Q: The target is a LytR/AlgR family response regulator transcription factor from Enterococcus.

Target sequence: MFKIAICNDAEEINSQIEAFIHAYSLDSYKVDVFSDSYSLIQSLKNNDHMLYFLNIEKDNQGIEVAKTVRKYNLNAFIVFLANHKKYMSEIFEIRTFDYVLKPVTKERIFRIMDDISRLLNLNKKQFVFFS

Starting minibinder: MDEKIVIEVEIDENGEITIDLEVKLINEDGEEVEVNQLVYYNLKDGSESIRLAKMSPKLSKEKFLELFKKAEEVLEEVKKSL

A model of the two together, with the target as the first chain:
């Protein structure tokens, strides 16, 4: 089963994204919500999440979380949620899939899920990403 | 070695703007040896995202920031035309 991790500093945003993913497909994804970065980091040793929605704010250490995720999984899709565009250098170094400016809409989440699904289907047909 | 920059701008029926900026490095034999792609969205409802597709491991941070700046310039020009 395709697992999705959500870790943001606002519980309301986490709930919205979870609801949008469930509206996209009722039963295809397992969504794990992490209330803090420490619990997400601890989960990395034993989990197989393939998609991460992370807040990129200095206070919640989203950049450091993503760097740690990348140490464990080079192929995971990382989506940052942010209020502004000032972290482009950092998101480049992490090989971020998507960098989304708030507010996060259902239409944006559906687009992300569509694109990831298409990429995964192409990989089943031996599609190769350049890395 | 030559550098080819391809910029595609699409505005769909909902007013969504997609800027697909692709940079290709071409050797003397005409072969593509490196491809970098930056996709920049600006939706009508104010939602905006930047996607880092097909990023070469050889791409420098400085070159990436240059590409991002070009994408923003194109986005602003498209917005002015609307």
């Amino acid at each position: 089963m395709f697992k999705i991790a959500i870790c943001n500093d606002a519980e309301e945003i986490n709930s919205q994204i979870e609801a949008f993913i469930h509206a996209y497909s009722l039963d295809s994804y397992k969504v794990d919500v992490f209330s803090d970065s420490y619990s997400l980091i601890q989960s990395l040793k034993n989990n197989d999440h393939m998609l991460y929605f992370l807040n990129i704010e200095k206070d919640n250490q989203g950049i450091e979380v993503a760097k740690t995720v990348r140490k464990y999984n080079l192929n995971a899709f990382i989506v940052f949620l942010a209020n502004h565009k000032k972290y482009m250098s950092e998101i480049f170094e992490i090989r971020t899939f998507d960098y989304v400016l708030k507010p996060v809409t259902k239409e944006r989440i559906f687009r992300i899920m569509d694109d990831i699904s298409r990429l995964l289907n192409l990989n089943k047909k031996q599609f190769v990403f350049f890395s | 070695m030559d550098e080819k920059i391809v910029i595609e701008v699409e505005i769909d029926e909902n007013g969504e703007i997609t800027i697909d900026l692709e940079v290709k490095l071409i050797n003397e034999d005409g072969e593509e040896v490196e491809v970098n792609q930056l996709v920049y969205y600006n939706l009508k409802d104010g939602s905006e995202s930047i996607r880092l597709a097909k990023m070469s491991p050889k791409l420098s941070k400085e070159k990436f920031l240059e590409l991002f700046k070009k994408a923003e310039e194109v986005l602003e020009e498209v917005k002015k035309s609307l």

A: All structures and outcomes here come from computational prediction, with no binding measured.

Q: The first round is S49D/M55Q. Binder Ser49 touches target Val100 and hydrogen-bonds to Arg108, while binder Met55 rests on target Phe92. Is this variant predicted to be the better binder?

A: No, it is predicted worse, with no reliable docked position. The small serine may fit where aspartate cannot, and glutamine may suit an aromatic neighbor less well, but either swap could be responsible.

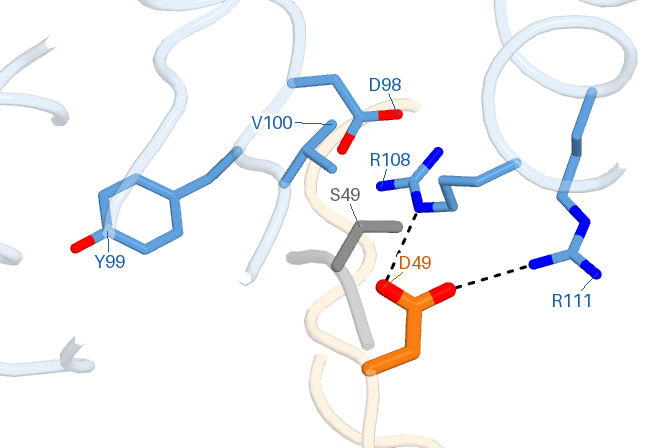
S49D near target Val100 and Arg108, with the old side chain gray, the new one orange and target residues blue. Dashes in these pictures mark polar contacts in a single prediction; a bond that most other predictions lack is treated as absent in the text.

Q: Next is Y41E/L52P. Binder Tyr41 lies against target Arg108. Binder Leu52 contacts target Ile91 and Thr96 and shares a backbone hydrogen bond with Phe97. How does predicted binding compare with the starting design's?

A: It is better, and this becomes the current lead. Binder Glu41 forms salt bridges with target Arg108 and Arg111, while Pro52 loses the backbone bond and only grazes the target. Pairing an acid with those arginines plausibly explains the gain, though neither swap is tested alone.

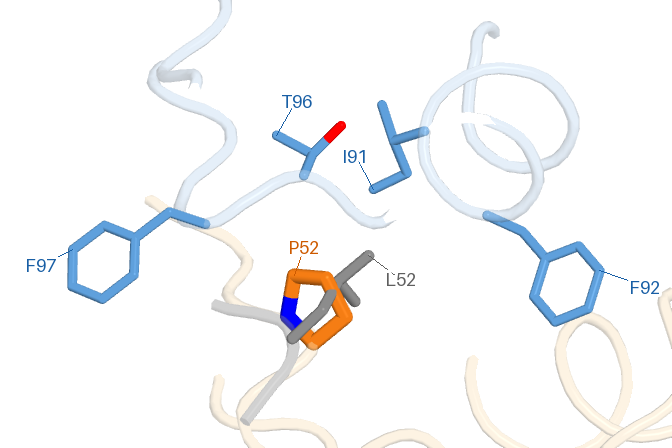
L52P beside target Ile91, Thr96 and Phe97.

Q: Binder Asp45 hydrogen-bonds to target Thr105, close to the like-charged Glu107, and binder Ser49 still bonds to target Arg108. Can D45E/S49E be regarded as beneficial?

A: No, it is predicted to be severely detrimental, leaving no dependable pose. Both side chains grow, and crowding may outweigh any attraction between binder Glu49 and the target's arginines.

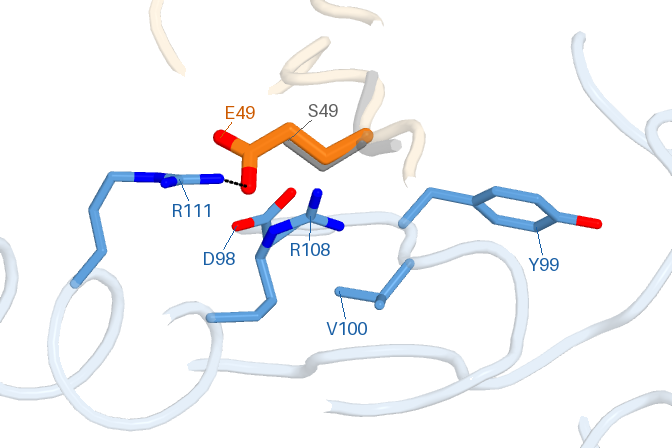
S49E among target Val100, Arg108 and Arg111.

Q: Binder Ala53 has no stable contact, and binder Glu72 only brushes target Lys85. Is it true that A53R/E72D would impair recognition?

A: Not true; predicted recognition improves, and both swaps join the lead. Binder Arg53 lies against target Phe97 and hydrogen-bonds to its backbone, while binder Asp72 makes a salt bridge with target Lys85. Either added contact could help.

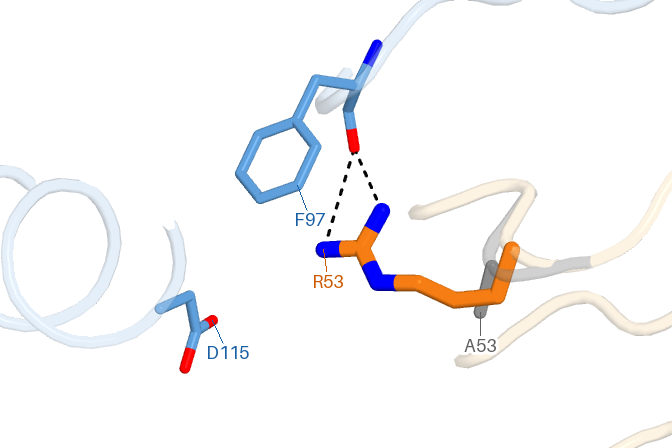
A53R with target Phe97 and Asp115.

Q: F68L/D72G changes binder Phe68, which leans on target Met88, and that newly paired Asp72. Is it predicted to bind better?

A: No, worse. Binder Leu68 still reaches target Met88, but glycine cannot pair with Lys85, and binder Leu65 slips off Met88. Glycine also tends to destabilize helices, which may add to the cost.

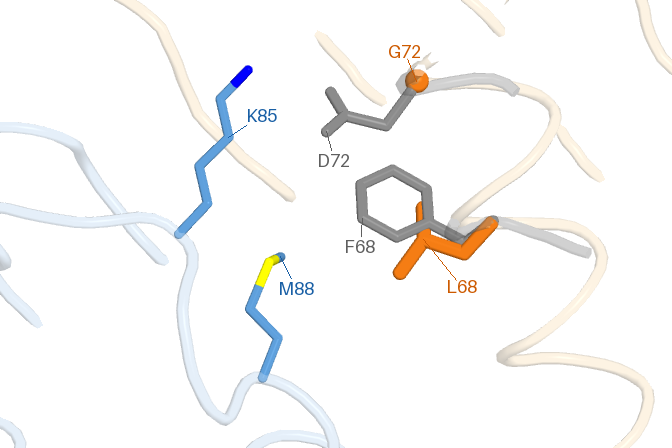
F68L and D72G opposite target Lys85 and Met88.

Q: Binder Pro52 now touches target Thr96, and binder Phe68 sits on target Met88. Following P52L/F68Y, how does the binder compare with the current lead?

A: It is predicted to bind worse. Yet binder Leu52 recovers the backbone bond to target Phe97, and binder Tyr68 touches both Lys85 and Met88 on the target. The contacts do not explain the decline.

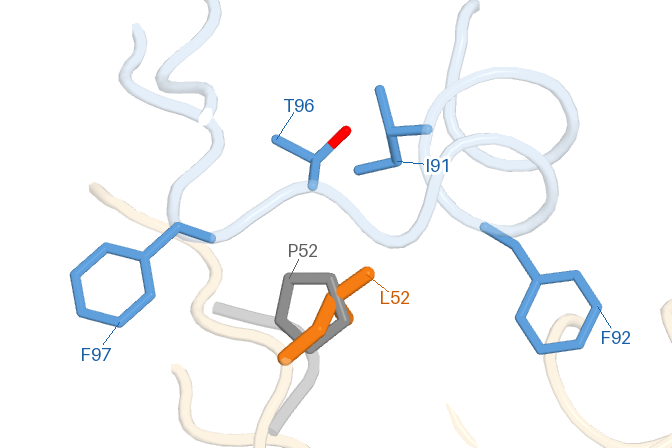
P52L next to target Thr96 and Phe97.

Q: Binder Asn36 contacts target Phe92, and binder Lys44 skims target Glu107. Is N36D/K44L beneficial?

A: No, the prediction is that it is detrimental. Neither new residue holds a contact. A charge may be unwelcome beside target Phe92, and removing the lysine leaves less positive charge near target Glu107.

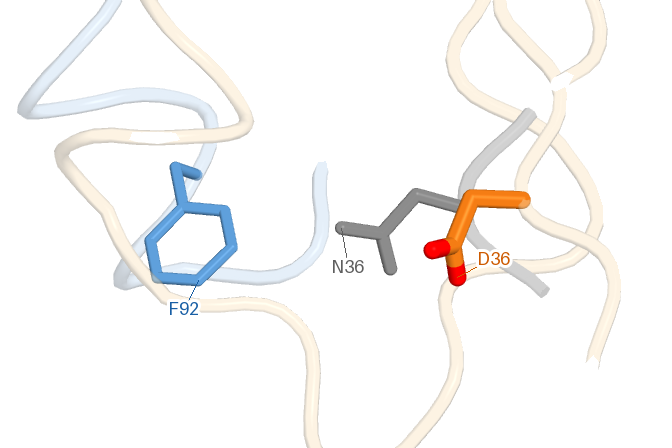
N36D near target Phe92.

Q: Binder Arg51 lies against target Asp98 and pairs with Asp115, but is near the positive Arg108. Binder Ser60 has no lasting contact. R51K/S60T would impair recognition: true?

A: Not true; recognition is predicted to improve, making this the current lead. Binder Lys51 keeps the same contacts, Thr60 grazes target Phe92, and binder Phe64 gains contact with target Ile91. Closer hydrophobic packing might contribute, but the changes are subtle.

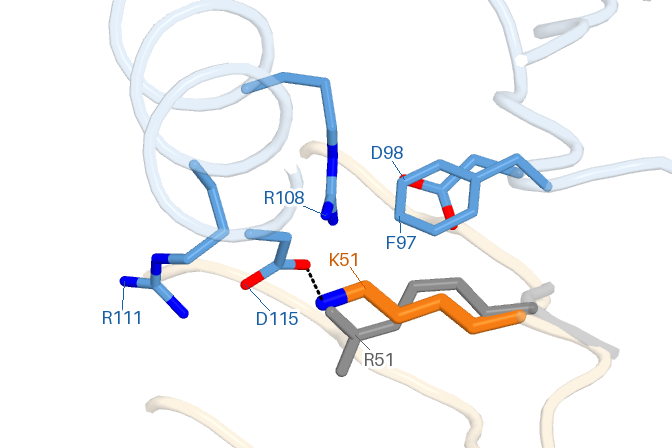
R51K among target Asp98, Arg108 and Asp115.

Q: Now E16W/D45P/S49A. Binder Glu16 pairs with target Arg111, while Asp45 and Ser49 hydrogen-bond to target Thr105 and Arg108, respectively. Is this the better binder in the prediction?

A: No, it is far worse, with no trustworthy placement. All of those polar side chains disappear together, so blame cannot be divided. Alanine is small, suggesting that the serine's hydroxyl could matter as well as its size.

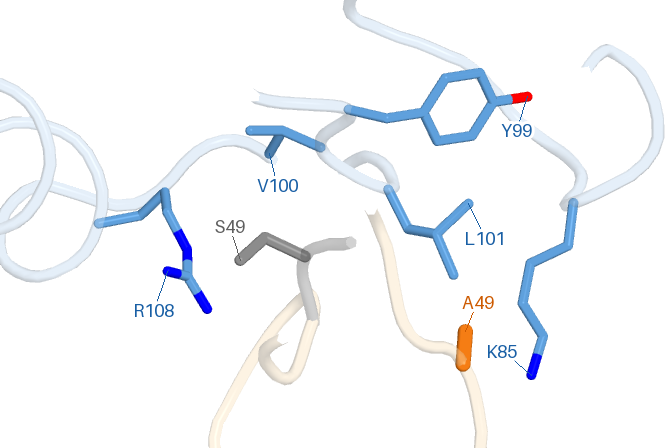
S49A near target Val100 and Arg108, with the variant overlaid on the earlier design's pose.

Q: Binder Met55 touches target Phe92 and Arg95, and binder Lys69 has no regular partner. How does binding compare after M55Y/K69E?

A: It is predicted to be worse than the lead's. Binder Tyr55 adds target Glu93 to its contacts, and Glu69 stays unengaged. However, binder Leu59 and Leu65 lose target Phe92 and Met88, respectively, so the ring may disturb neighboring packing.

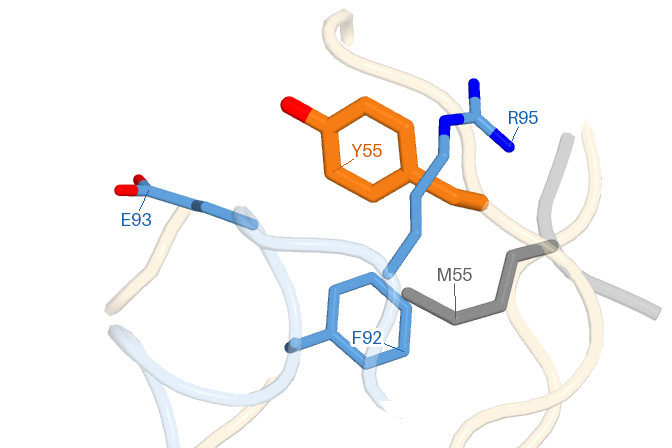
M55Y beside target Phe92, Glu93 and Arg95.

Q: Binder Leu43 lies across target Glu107 and Arg108, and binder Lys51 pairs with target Asp115. Would L43F/K51M benefit engagement?

A: No, it is expected to be detrimental. Binder Phe43 additionally reaches target Arg111, but binder Glu16 loses its salt bridge there. Binder Met51 still touches target Asp98 yet cannot pair with Asp115. The lost charge pairs probably outweigh the extra packing.

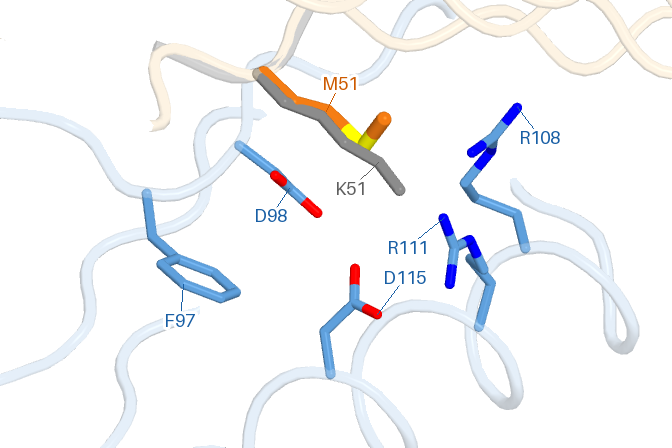
K51M near target Asp98 and Asp115.

Q: L43M/D45N replaces the same leucine and the binder aspartate bonded to target Thr105. Is it true that recognition would suffer?

A: Not true; predicted recognition stays about level, and the lead is unchanged. Binder Met43 keeps target Glu107, while Asn45 makes only glancing contacts. Binder Ser49 loses its bond to target Arg108, and binder Glu48 gains a salt bridge with target Lys85. Gains and losses may cancel, and neither lost hydrogen bond appears indispensable.

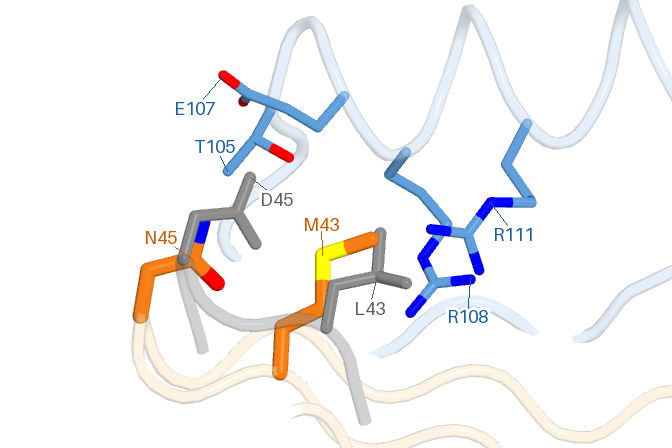
L43M and D45N by target Thr105, Glu107 and Arg108.

Q: In the lead, binder Arg53 contacts target Phe97 and pairs with Asp98 and Asp115. Binder Lys61 touches target Ser89 and Phe92 and pairs with Glu93. Is R53Y/K61N predicted to bind better?

A: No, far worse. Neither replacement keeps a stable contact, and binder Glu41 loses target Arg111. Removing positive charges that face the target's acids is the likely cause.

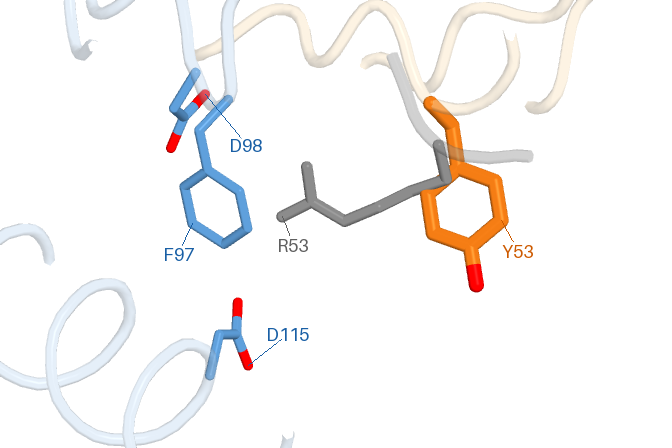
R53Y with target Phe97, Asp98 and Asp115.

Q: Binder Asp45 bonds to target Thr105, and binder Leu65 nestles against target Met88 and Ser89. Where does D45Y/L65M stand against the lead?

A: Its predicted binding is much worse, and no convincing pose emerges. Since asparagine is tolerated at binder position 45, tyrosine's bulk is a suspect, though the methionine may contribute.

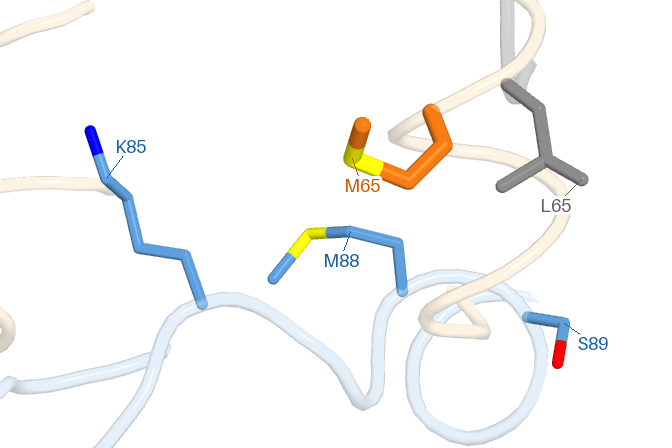
L65M near target Met88 and Ser89, with the variant superimposed on the earlier design's pose.

Q: Binder Glu16 pairs with target Arg111 while sitting near Glu107, and binder Thr60 brushes target Phe92. Can E16L/T60F be considered beneficial?

A: No, it is modelled as detrimental. Binder Leu16 touches target Arg111 without a salt bridge, Phe60 finds no partner, and binder Arg53 loses both target aspartates. Hydrophobic bulk seems a poor substitute for those charge pairs.

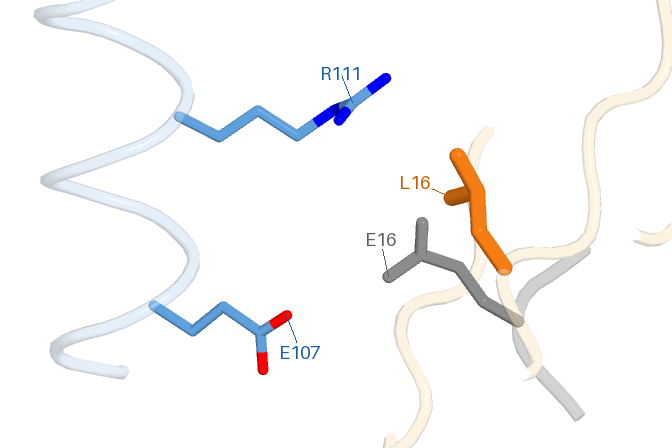
E16L beside target Glu107 and Arg111.

Q: Binder Leu43 rests on target Glu107 and Arg108, and binder Arg53 engages target Phe97, Asp98 and Asp115. L43E/R53Q would impair recognition: true?

A: True, predicted recognition is greatly impaired. Binder Glu43 pairs with target Arg108 and Arg111 but sits near the like-charged Glu107, and Gln53 loses its hold altogether. A second large drop without Arg53 suggests that this arginine matters, though neither round isolates it.

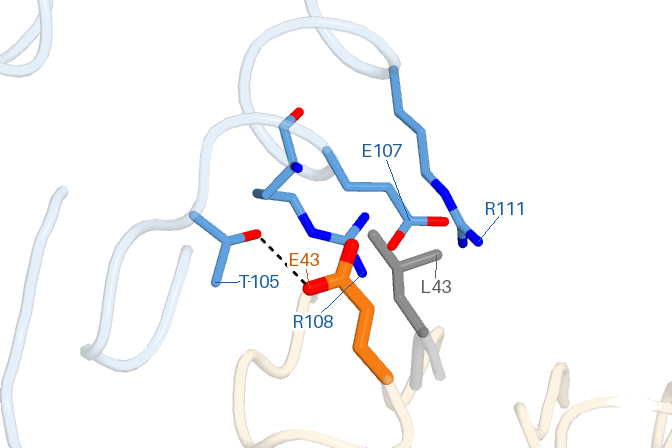
L43E among target Thr105, Glu107, Arg108 and Arg111.

Q: Binder Glu41 pairs with target Arg108 and Arg111, and binder Ser49 contacts target Val100 and Arg108. Is E41R/S49K predicted to be the better binder?

A: No, it is far worse, with no credible docking. Both swaps put long, positive side chains near the target's arginines, so repulsion and crowding are plausible.

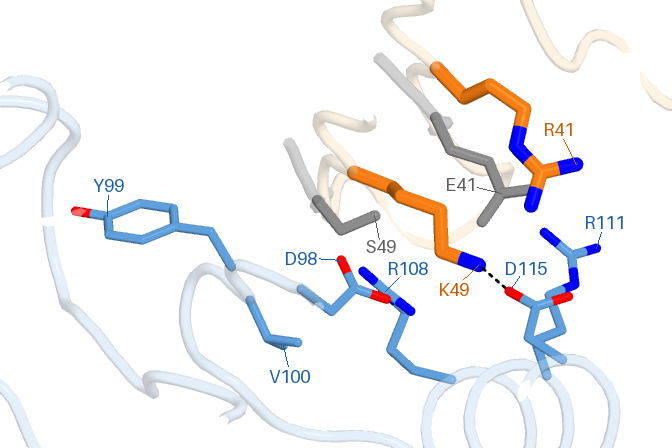
S49K and E41R facing target Val100, Arg108 and Arg111.

Q: Binder Glu16 pairs with target Arg111 near Glu107, Tyr40 has no steady contact, and Leu43 touches target Glu107 and Arg108. Following E16D/Y40I/L43M, how does binding compare?

A: It is predicted to be better, and all three swaps are kept. The shorter binder Asp16 retains the salt bridge without the close approach to target Glu107, which may ease repulsion. Binder Met43 touches target Glu107 and Arg111, Ile40 stays unengaged, and binder Glu48 pairs with target Lys85. No single swap can take the credit.

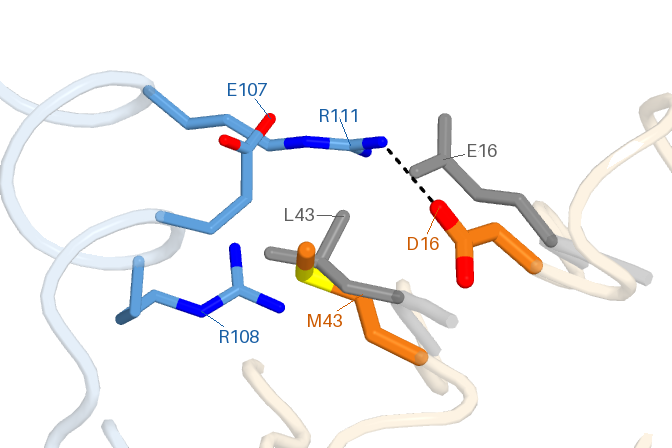
L43M and E16D near target Glu107, Arg108 and Arg111.

Q: Which design comes out best overall?

A: That last one, carrying E16D/Y40I/Y41E/L43M/R51K/L52P/A53R/S60T/E72D. It has a confidently modelled interface and is predicted to bind far better than the start.

Final sequence: MDEKIVIEVEIDENGDITIDLEVKLINEDGEEVEVNQLVIENMKDGSESIKPRKMSPKLTKEKFLELFKKADEVLEEVKKSL

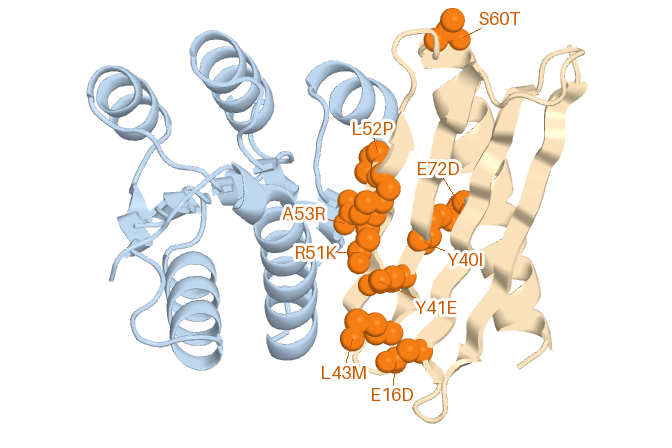
The whole final complex, with the target pale blue, the binder pale orange and side chains that differ from the start as orange spheres.

Q: What does this target want from a binder?

A: The predictions favor a paired strand flanked by complementary charges and hydrophobic packing. Binder Glu48 and Ile50 make backbone hydrogen bonds to target Leu101 and Tyr99. Between them, small, polar Ser49 is preferred: every replacement loses the pose, though always alongside other swaps.

Favored binder charges are acids at 16 and 41 for target Arg108 and Arg111, acids at 48 and 72 for target Lys85, and bases at 51, 53 and 61 for target Asp98, Asp115 and Glu93. Binder position 43 suits methionine or leucine, and 45 a compact polar residue. Binder Met55, Leu59, Phe64, Leu65 and Phe68 cover the target's hydrophobic patch of Met88, Ile91 and Phe92.

The predictions argue against positive charge at binder position 41, bulk at 45 or 49, losing Arg53, and trading salt bridges for hydrophobic contact.